Nanobody design against a HigA family antidote protein

Target, a HigA family addiction module antidote protein from Aurantimonadaceae (possibly one domain of it): MPSFARPIHPGEYLREEYLVPLGLSAGSLARRLSLPRTRIERIVKKEVGISSDTALRLGRYFGTRQQFWTNFQHAYELETGARTLAGELEAITPRSEEQGAA

Starting binder, a 124-residue nanobody: EVQLVESGGGLVRAGGSLRLSCAASLRTLTSGPYAMGWFRQDPGKEREFVAAIFLRSGYASYPDSVKGRFTISKDNARNAVYLQMNNLKPEDTAVYYCAVTDDFLFTEETFLYWGQGTQVTVSS

Here is the predicted structure of the unmutated complex.
Amino acid sequence: MPSFARPIHPGEYLREEYLVPLGLSAGSLARRLSLPRTRIERIVKKEVGISSDTALRLGRYFGTRQQFWTNFQHAYELETGARTLAGELEAITPRSEEQGAA
Amino acid sequence: EVQLVESGGGLVRAGGSLRLSCAASLRTLTSGPYAMGWFRQDPGKEREFVAAIFLRSGYASYPDSVKGRFTISKDNARNAVYLQMNNLKPEDTAVYYCAVTDDFLFTEETFLYWGQGTQVTVSS
């Protein structure tokens, strides 16, 4: 599985692949989605992720495939979480390696 | 339906360079959020991702095996992408396929349209 040198935040993808080429501002998009301007602004600034509510509205407006935005958000969270949690995950003993499971 | 035509394959000595081209024969793909890219396949193995570029933003992605040696670029006016392959090694020998996706993930399963492939052979 290829990846970018750093994970691409779904808000960055939204900004660069949709808003910029279409000449849409965050405020413009927010009005079309019936959402507060600040919700979209924070997403495109990579300050927050895309909630399921926002994802459904984006999918309807842009005509993307079912669950495109939720899958993007989940993939981003897993990639960044795996990097952040590596030490904590290493500390968890898989059940198959537990003495009591044996 | 998008048809993809690859060109530029051939035989080259190790250390050499080749430039592959892929042109889409139908409507401009820049009207939607598409990426175009390249996979390669050795006989008996699964296709390996090589490079892709988002056609609107120009963001490019590469696996570590080719990073620094291969460069993908786009020409939106021609609905085309190019793969510049430098410092080629015998391990780069494969059939190279152009492909198009509307996804953010670059796996064999996410690409919608595929070219017929062009042979690249790198001799020692």
């Amino acid at each position: 599985m290829p990846s970018f040198a750093r994970p691409i935040h779904p808000g960055e993808y939204l900004r660069e692949e949709y808003l910029v080429p279409l000449g849409l501002s965050a405020g413009s998009l927010a009005r079309r989605l019936s959402l507060p301007r600040t919700r979209i602004e924070r997403i495109v600034k990579k300050e927050v992720g895309i909630s399921s509510d926002t994802a459904l509205r984006l999918g309807r407006y842009f005509g993307t495939r079912q669950q495109f935005w939720t899958n993007f958000q989940h993939a981003y969270e897993l990639e960044t979480g795996a990097r952040t949690l590596a030490g904590e995950l290493e500390a968890i003993t898989p059940r198959s390696e537990e003495q009591g499971a044996a | 339906e998008v048809q993809l035509v690859e060109s530029g394959g051939g035989l080259v000595r190790a250390g050499g360079s080749l430039r592959l081209s892929c042109a889409a024969s139908l409507r401009t793909l820049t009207s939607g959020p598409y990426a175009m890219g390249w996979f390669r396949q050795d006989p008996g193995k699964e296709r390996e991702f090589v490079a892709a570029i988002f056609l609107r933003s120009g963001y490019a992605s590469y696996p570590d095996s080719v990073k620094g040696r291969f460069t993908i670029s786009k020409d939106n006016a021609r609905n085309a992408v190019y793969l510049q392959m430098n410092n080629l090694k015998p391990e780069d020998t494969a059939v190279y396929y152009c492909a198009v996706t509307d996804d953010f993930l670059f796996t064999e399963e996410t690409f919608l349209y595929w070219g017929q492939g062009t042979q690249v052979t790198v001799s020692s």

Residues are numbered sequentially along each chain, with no antibody scheme applied. The site on the target comprises an N-terminal loop (S3 to I8), a helical stretch carrying E12, Y13, E16, E17, Y18, P21 and L22, and a second patch where the loop residue R65 precedes helical F68, N71, F72 and A75. The starting binder meets the first two regions with CDR1 and CDR2, and the second patch with CDR3. All structures and binding changes here are computed, and none is measured. Each candidate is made from the current lead, initially the starting binder, and compared with it.

1. S61T changes a CDR2 serine that has no steady contact with the target. Predicted binding is essentially unchanged. The threonine only grazes target A5, so its extra methyl group seems to find little to do. The edit is not kept.

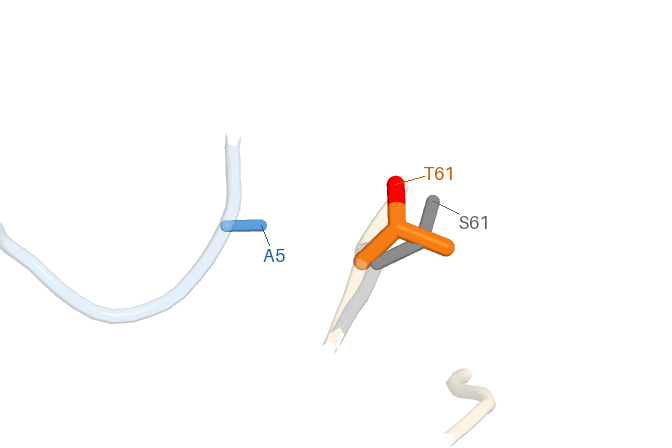
S61T near target A5, with the old side chain in gray, the new one in orange and target residues in blue. Only one of the repeated predictions is pictured each time, with dashes for its possible hydrogen bonds; only those that persist from model to model count as bonds in the text.

2. P33G+E108P replaces a CDR1 proline resting on target Y18 and a CDR3 glutamate with no steady contact. The pair is predicted to be tolerated, with no clear gain. G33 forms backbone hydrogen bonds to target E17 and Y18, which may offset the loss of the proline ring, while P108 also stays off the target. Neither edit is carried forward.

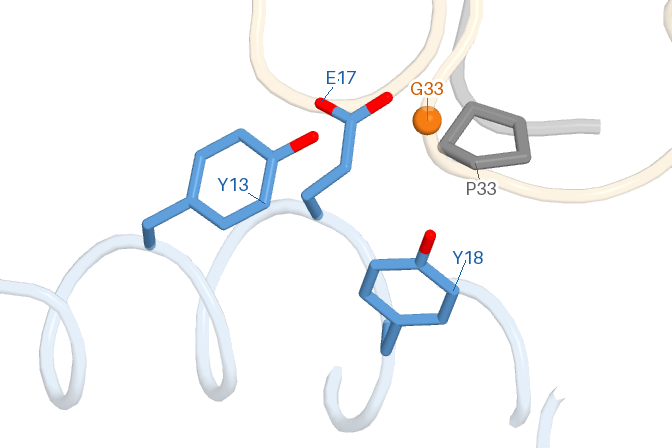
P33G with target Y13, E17 and Y18.

3. D103T removes a CDR3 aspartate that forms a salt bridge with target R65. Predicted binding is reduced. The complex cannot be placed reliably, so there are no new contacts to read. Threonine can hydrogen bond but has no charge, and losing the attraction to the arginine is the likely cost. D103 stays.

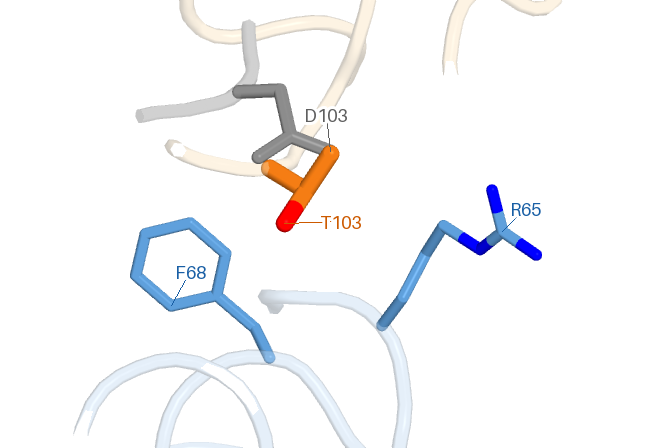
D103T with target R65 and F68.

4. Y59V shrinks a CDR2 tyrosine that lies against target I8. The candidate comes out about level in the prediction. Valine still touches I8, suggesting that a small hydrophobic side chain is enough for that contact in this background. The current lead retains Y59.

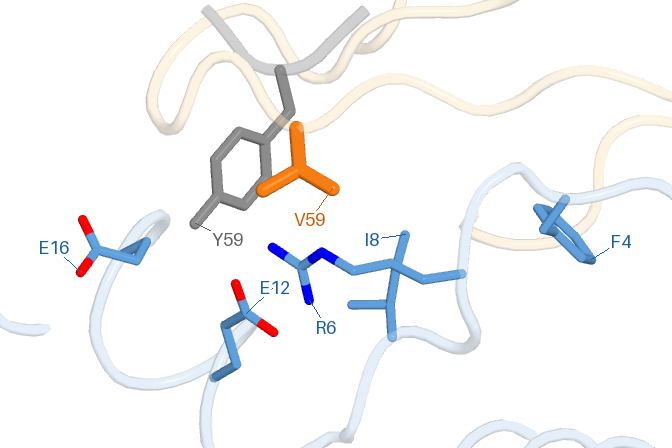
Y59V with target F4, R6, I8, E12 and E16.

5. R56N alters a CDR2 arginine that hydrogen bonds to the backbone of target E17 and leans on E17 and P21. The edit is predicted to improve binding. Asparagine makes the same contacts, and binder P33 now also touches E17. The contacts do little to explain the gain, though a short amide may hold the same hydrogen bond with less flexibility to give up. This candidate becomes the current lead.

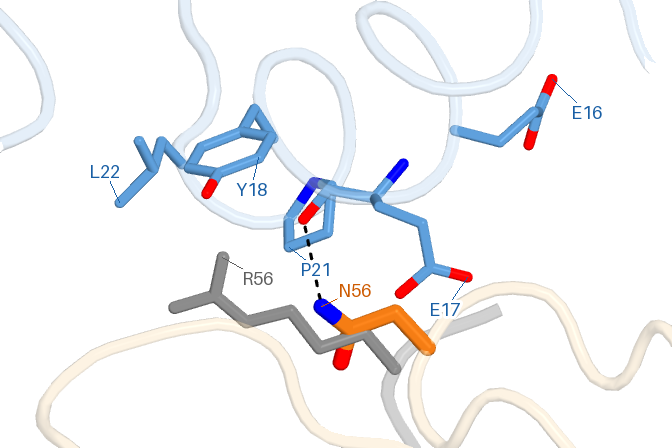
R56N with target E16, E17, Y18, P21 and L22.

6. S57Y enlarges a CDR2 serine that hydrogen bonds to target E17 through both its backbone and its side chain. The result is a predicted gain. Y57 spreads across target I8, E12, E16 and E17 and hydrogen bonds to E12. Binder Y59 gives up its own contacts with E12, instead meeting target F4 and bonding to the backbone of R6. The new ring probably covers surface that serine cannot reach, while its hydroxyl suits the glutamate. The current lead now carries R56N+S57Y.

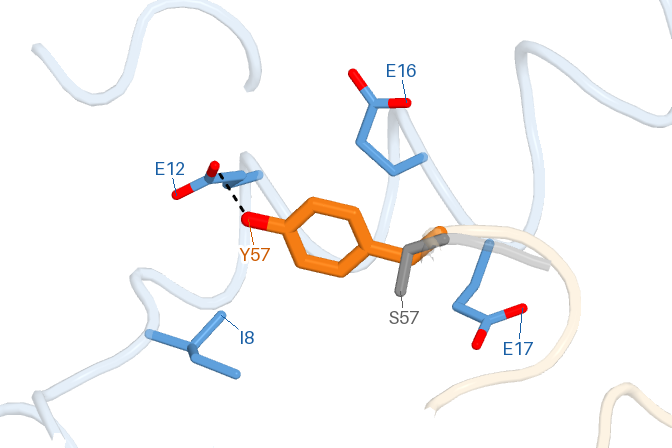
S57Y with target I8, E12, E16 and E17.

7. Y57R puts a positive charge in place of the tyrosine that covers target I8, E12, E16 and E17. Predicted binding is sharply reduced. The arginine touches E16 and makes a backbone hydrogen bond to E17, but forms no salt bridge and sits close to the like charge of target R6. The binder shifts, gaining hydrogen bonds to target E12 and S3 but losing those from N56 and Y59 to the target backbone. Repulsion and the missing ring probably both contribute, despite the acidic neighbourhood. Y57 stays.

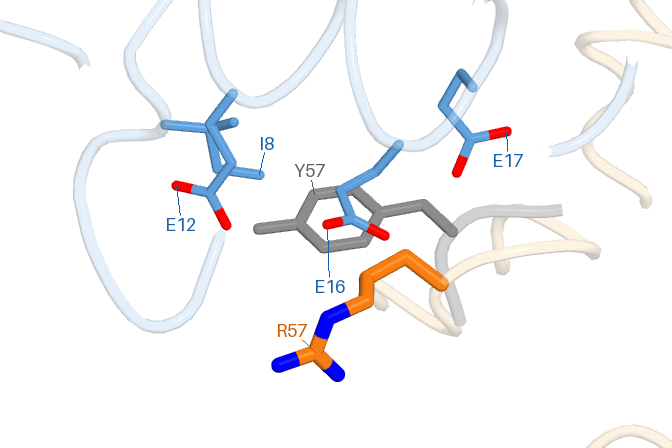
Y57R with target I8, E12, E16 and E17.

8. F104T exchanges the CDR3 phenylalanine nestled against target F68, N71, F72 and A75 for a small polar residue. The candidate falls far behind in the prediction. No dependable binding geometry emerges. Threonine presumably leaves this largely hydrophobic patch unfilled, and the edit is dropped.

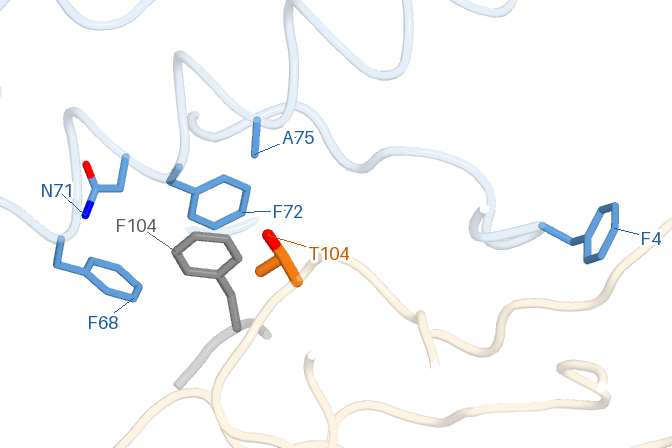
F104T with target F4, F68, N71, F72 and A75.

9. N56H+F106I changes two loops. In CDR2, N56 hydrogen bonds to the side chain and backbone of target E17 and touches P21; in CDR3, F106 rests on target F4. The combination is predicted to be highly damaging. The model cannot settle on a placement for the binder. Histidine may fit the asparagine's hydrogen bonds poorly, or isoleucine may be a weak substitute for an aromatic contact, but the two effects cannot be separated. Both edits are discarded.

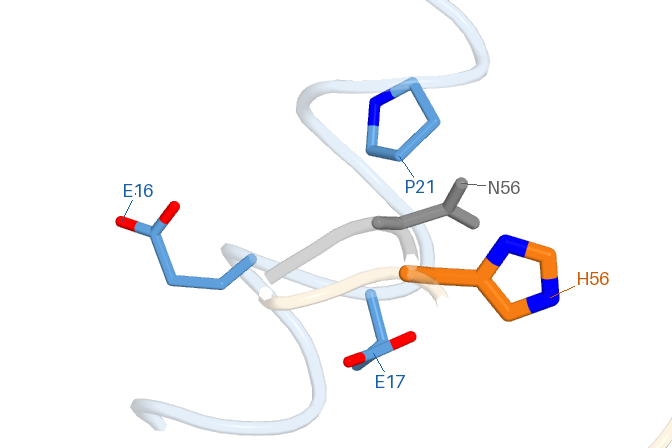
N56H with target E16, E17 and P21.

10. Y57I+S61I makes two CDR2 positions aliphatic. Y57 spans target I8, E12, E16 and E17, while S61, in the current lead, touches target F4 and hydrogen bonds to the backbone of S3 and F4. The outcome is a large predicted loss. In a shifted pose, I57 meets target Y13 and E17, I61 meets P2, S3 and F4, and binder P33 moves from E17 and Y18 to F68. Both edits remove a hydroxyl, and the new greasy contacts apparently do not make up for the lost hydrogen bonds and ring. Either edit could be responsible, and neither is kept.

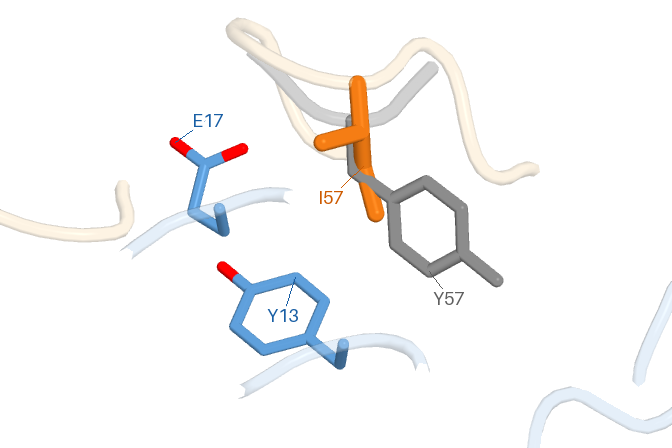
Y57I with target Y13 and E17.

11. Y57N substitutes a short amide for the tyrosine that bonds to target E12 and covers I8, E16 and E17. This is predicted to impair binding severely. The resulting complex is too uncertain to interpret. Taken with the serine and arginine variants, it suggests that hydrogen-bonding ability alone is no replacement for tyrosine's reach and flat surface. The current lead stands.

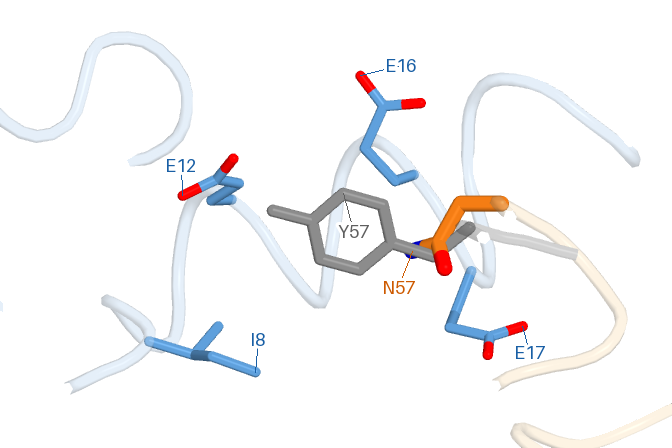
Y57N with target I8, E12, E16 and E17.

12. F104I keeps a hydrophobic residue at the CDR3 position facing target F68, N71, F72 and A75. Predicted binding is greatly reduced. Isoleucine touches target Y13 and F72 but loses F68, N71 and A75. The patch seems to need the size and shape of the aromatic ring as well as its hydrophobicity, which also fits the threonine result. F104 stays.

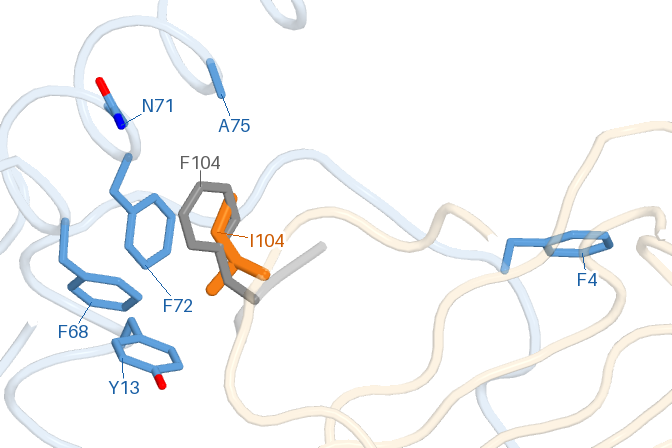
F104I with target F4, Y13, F68, N71, F72 and A75.

13. D102E lengthens a CDR3 aspartate paired with target R65 while preserving its charge. The candidate comes out behind in the prediction. Glutamate loses the salt bridge and merely brushes target Y13 and F68. Binder F54 and F106 also lose target F4, and S61 loses its bond to the S3 backbone. The extra methylene likely misplaces the carboxylate and disturbs the fit nearby, so D102 is retained.

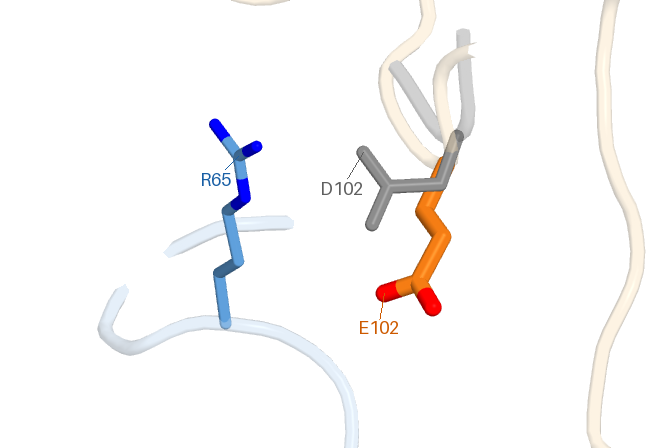
D102E with target R65.

14. Y59L+D103I replaces the CDR2 tyrosine that now lies along target F4, R6 and I8 and bonds to the R6 backbone, together with a CDR3 aspartate paired with target R65. A large predicted loss follows. The binder has no trustworthy placement. Removing the charge at 103 was already unfavorable with threonine and may contribute again, but the share due to leucine is unknown. The earlier tolerance of valine at 59 predates this tyrosine's contacts with F4 and R6. Neither edit goes forward.

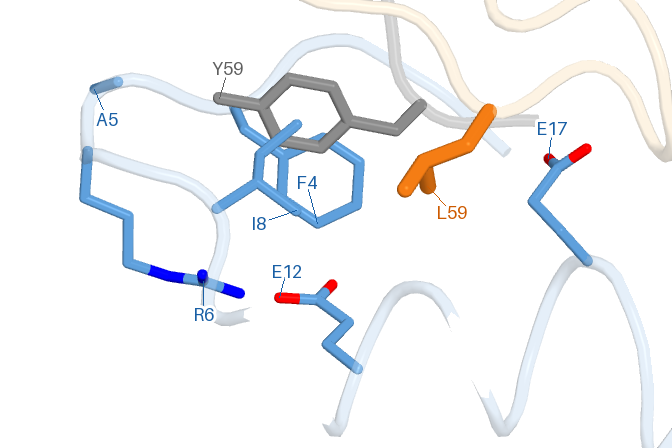
Y59L with target F4, A5, R6, I8, E12 and E17.

15. G32V+P33G edits adjacent CDR1 residues: a glycine with no steady contact and a proline lying against target E17 and Y18. Predicted binding is greatly improved. V32 settles against target E17, Y18, P21 and L22, and G33 makes a backbone hydrogen bond to E17. Binder Y57 adds target Y13, while F54 loses I8 and E17, and N56 loses its bond to the E17 backbone. Valine plausibly covers an underused hydrophobic patch, with glycine letting the loop adjust. P33G was neutral alongside E108P in the starting binder, but G32V is not tested alone, so the gain belongs to the pair. Both edits join the current lead.

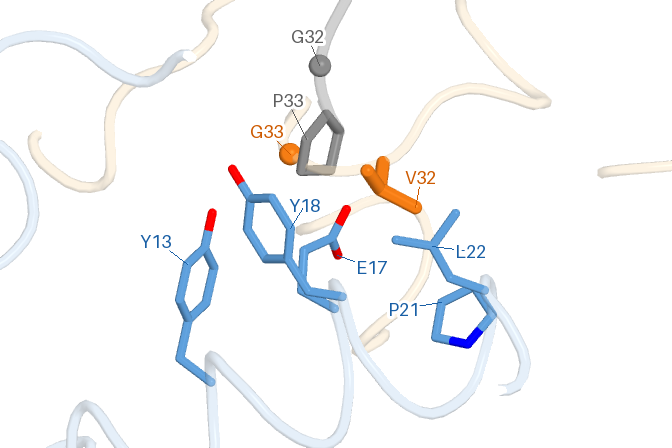
G32V+P33G with target Y13, E17, Y18, P21 and L22.

16. G33H+Y59H introduces histidines in CDR1 and CDR2. G33 bonds through its backbone to target E17, and Y59 lies along target F4, R6 and I8 while bonding to the backbone of A5 and R6. The pair is predicted to be strongly damaging. H33 touches target E17 and Y18 and bonds to the E17 backbone. H59 keeps I8 and bonds to S3, but lets go of F4, A5 and R6, and binder S61 loses its bond to the S3 backbone. A looser hold on the N-terminal loop is one possible cause and added bulk beside V32 another. The current lead is unchanged.

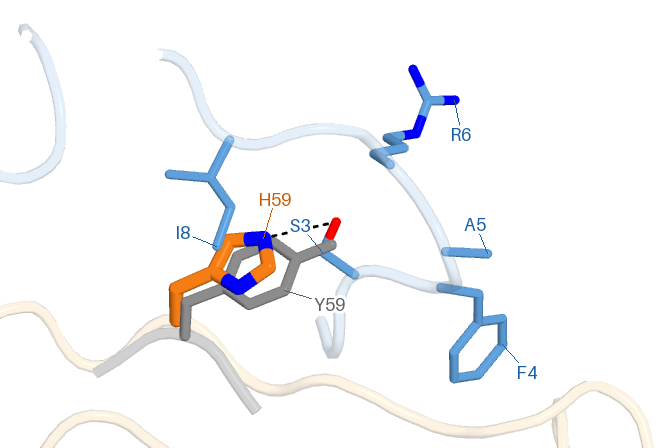
Y59H with target S3, F4, A5, R6 and I8.

17. G33F+F104R adds a ring at the CDR1 glycine bonded to target E17 and puts a charge in place of the CDR3 ring against target F68, N71, F72 and A75. The prediction puts this candidate far behind. It yields no credible docked arrangement. Arginine is an unlikely match for the hydrophobic patch, in line with the other losses at 104, though F33 may also crowd the interface. Both edits are set aside.

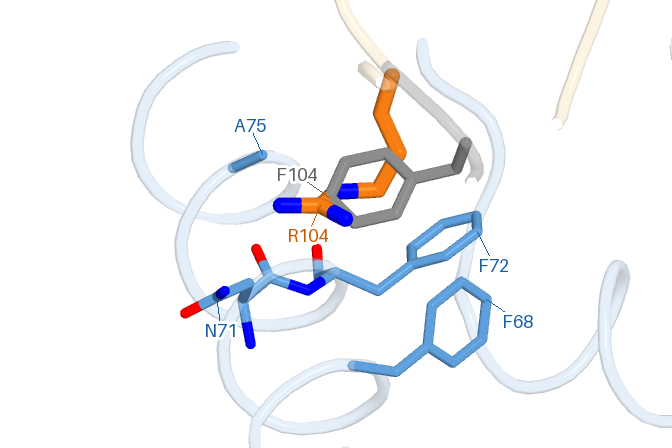
F104R with target F68, N71, F72 and A75.

18. N56I+F104L replaces the CDR2 asparagine that bonds to target E17 and touches P21, along with the CDR3 phenylalanine on target F68, N71, F72 and A75. Predicted binding is much reduced. I56 still touches E17 and P21 but makes no hydrogen bonds, and L104 keeps F68 and F72 but misses N71 and A75. Each preserves only part of its predecessor's role, and either shortfall could account for the loss. Neither is kept.

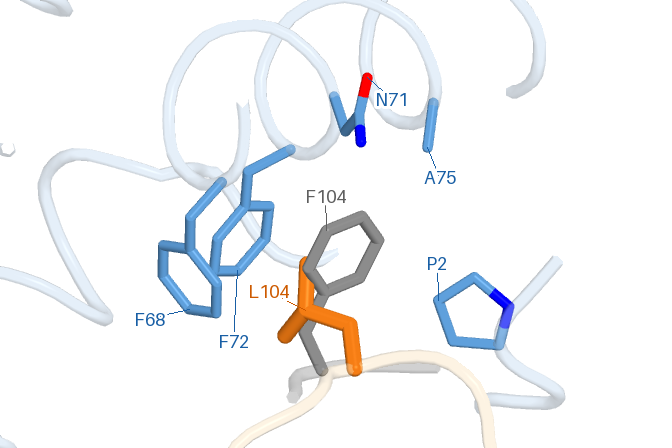
F104L with target P2, F68, N71, F72 and A75.

19. L55M changes a CDR2 leucine in only marginal contact with target E17. The edit is predicted to be tolerated, leaving the candidate about even with the current lead. Methionine makes the same faint contact, suggesting that this side chain contributes little to the interface. L55 stays.

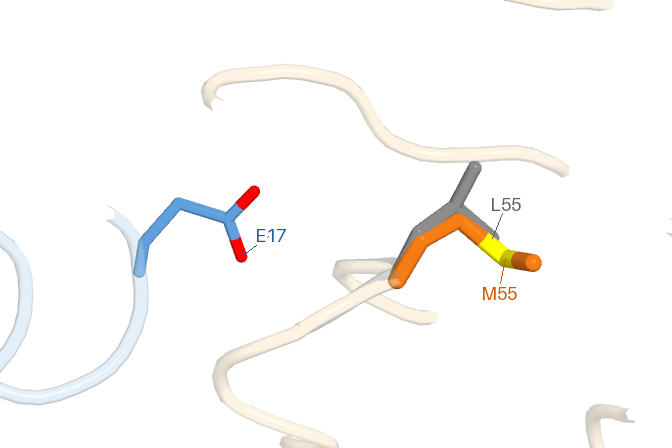
L55M with target E17.

The best design overall is candidate 15, which differs from the start by G32V+P33G+R56N+S57Y. Its interface is modelled with confidence, and its predicted binding is greatly improved over the starting binder.

Final binder: EVQLVESGGGLVRAGGSLRLSCAASLRTLTSVGYAMGWFRQDPGKEREFVAAIFLNYGYASYPDSVKGRFTISKDNARNAVYLQMNNLKPEDTAVYYCAVTDDFLFTEETFLYWGQGTQVTVSS

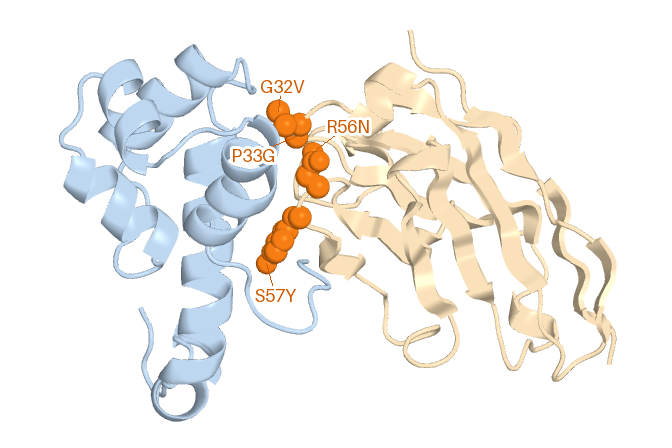
The whole final complex, with the target in pale blue, the binder in pale orange and the side chains that differ from the start as orange spheres.

Against this target, the predictions favor a CDR3 with phenylalanine at 104 to cover target F68, N71, F72 and A75, and aspartates at 102 and 103 to pair with target R65. Along the helix around target E17, they favor tyrosine at binder position 57, spanning I8 to E17 and bonding to E12, and a compact amide at 56. In CDR1 they favor hydrophobic valine at 32 against target Y18, P21 and L22, together with glycine at 33. Binder F54, Y59, S61 and F106 hold the target's N-terminal loop around F4, although the evidence for particular side chains there is weaker, and position 55 accepts either leucine or methionine.

The predictions disfavor smaller or non-aromatic residues at 104, a longer acid at 102, loss of charge at 103, and arginine or a short amide in place of Y57. Bulky residues at 33 and histidine or isoleucine at 56 also call for caution, though they appear only in paired edits. Matching charge or hydrophobicity is not enough at the key positions, where the modelled interface also depends on side-chain length and shape.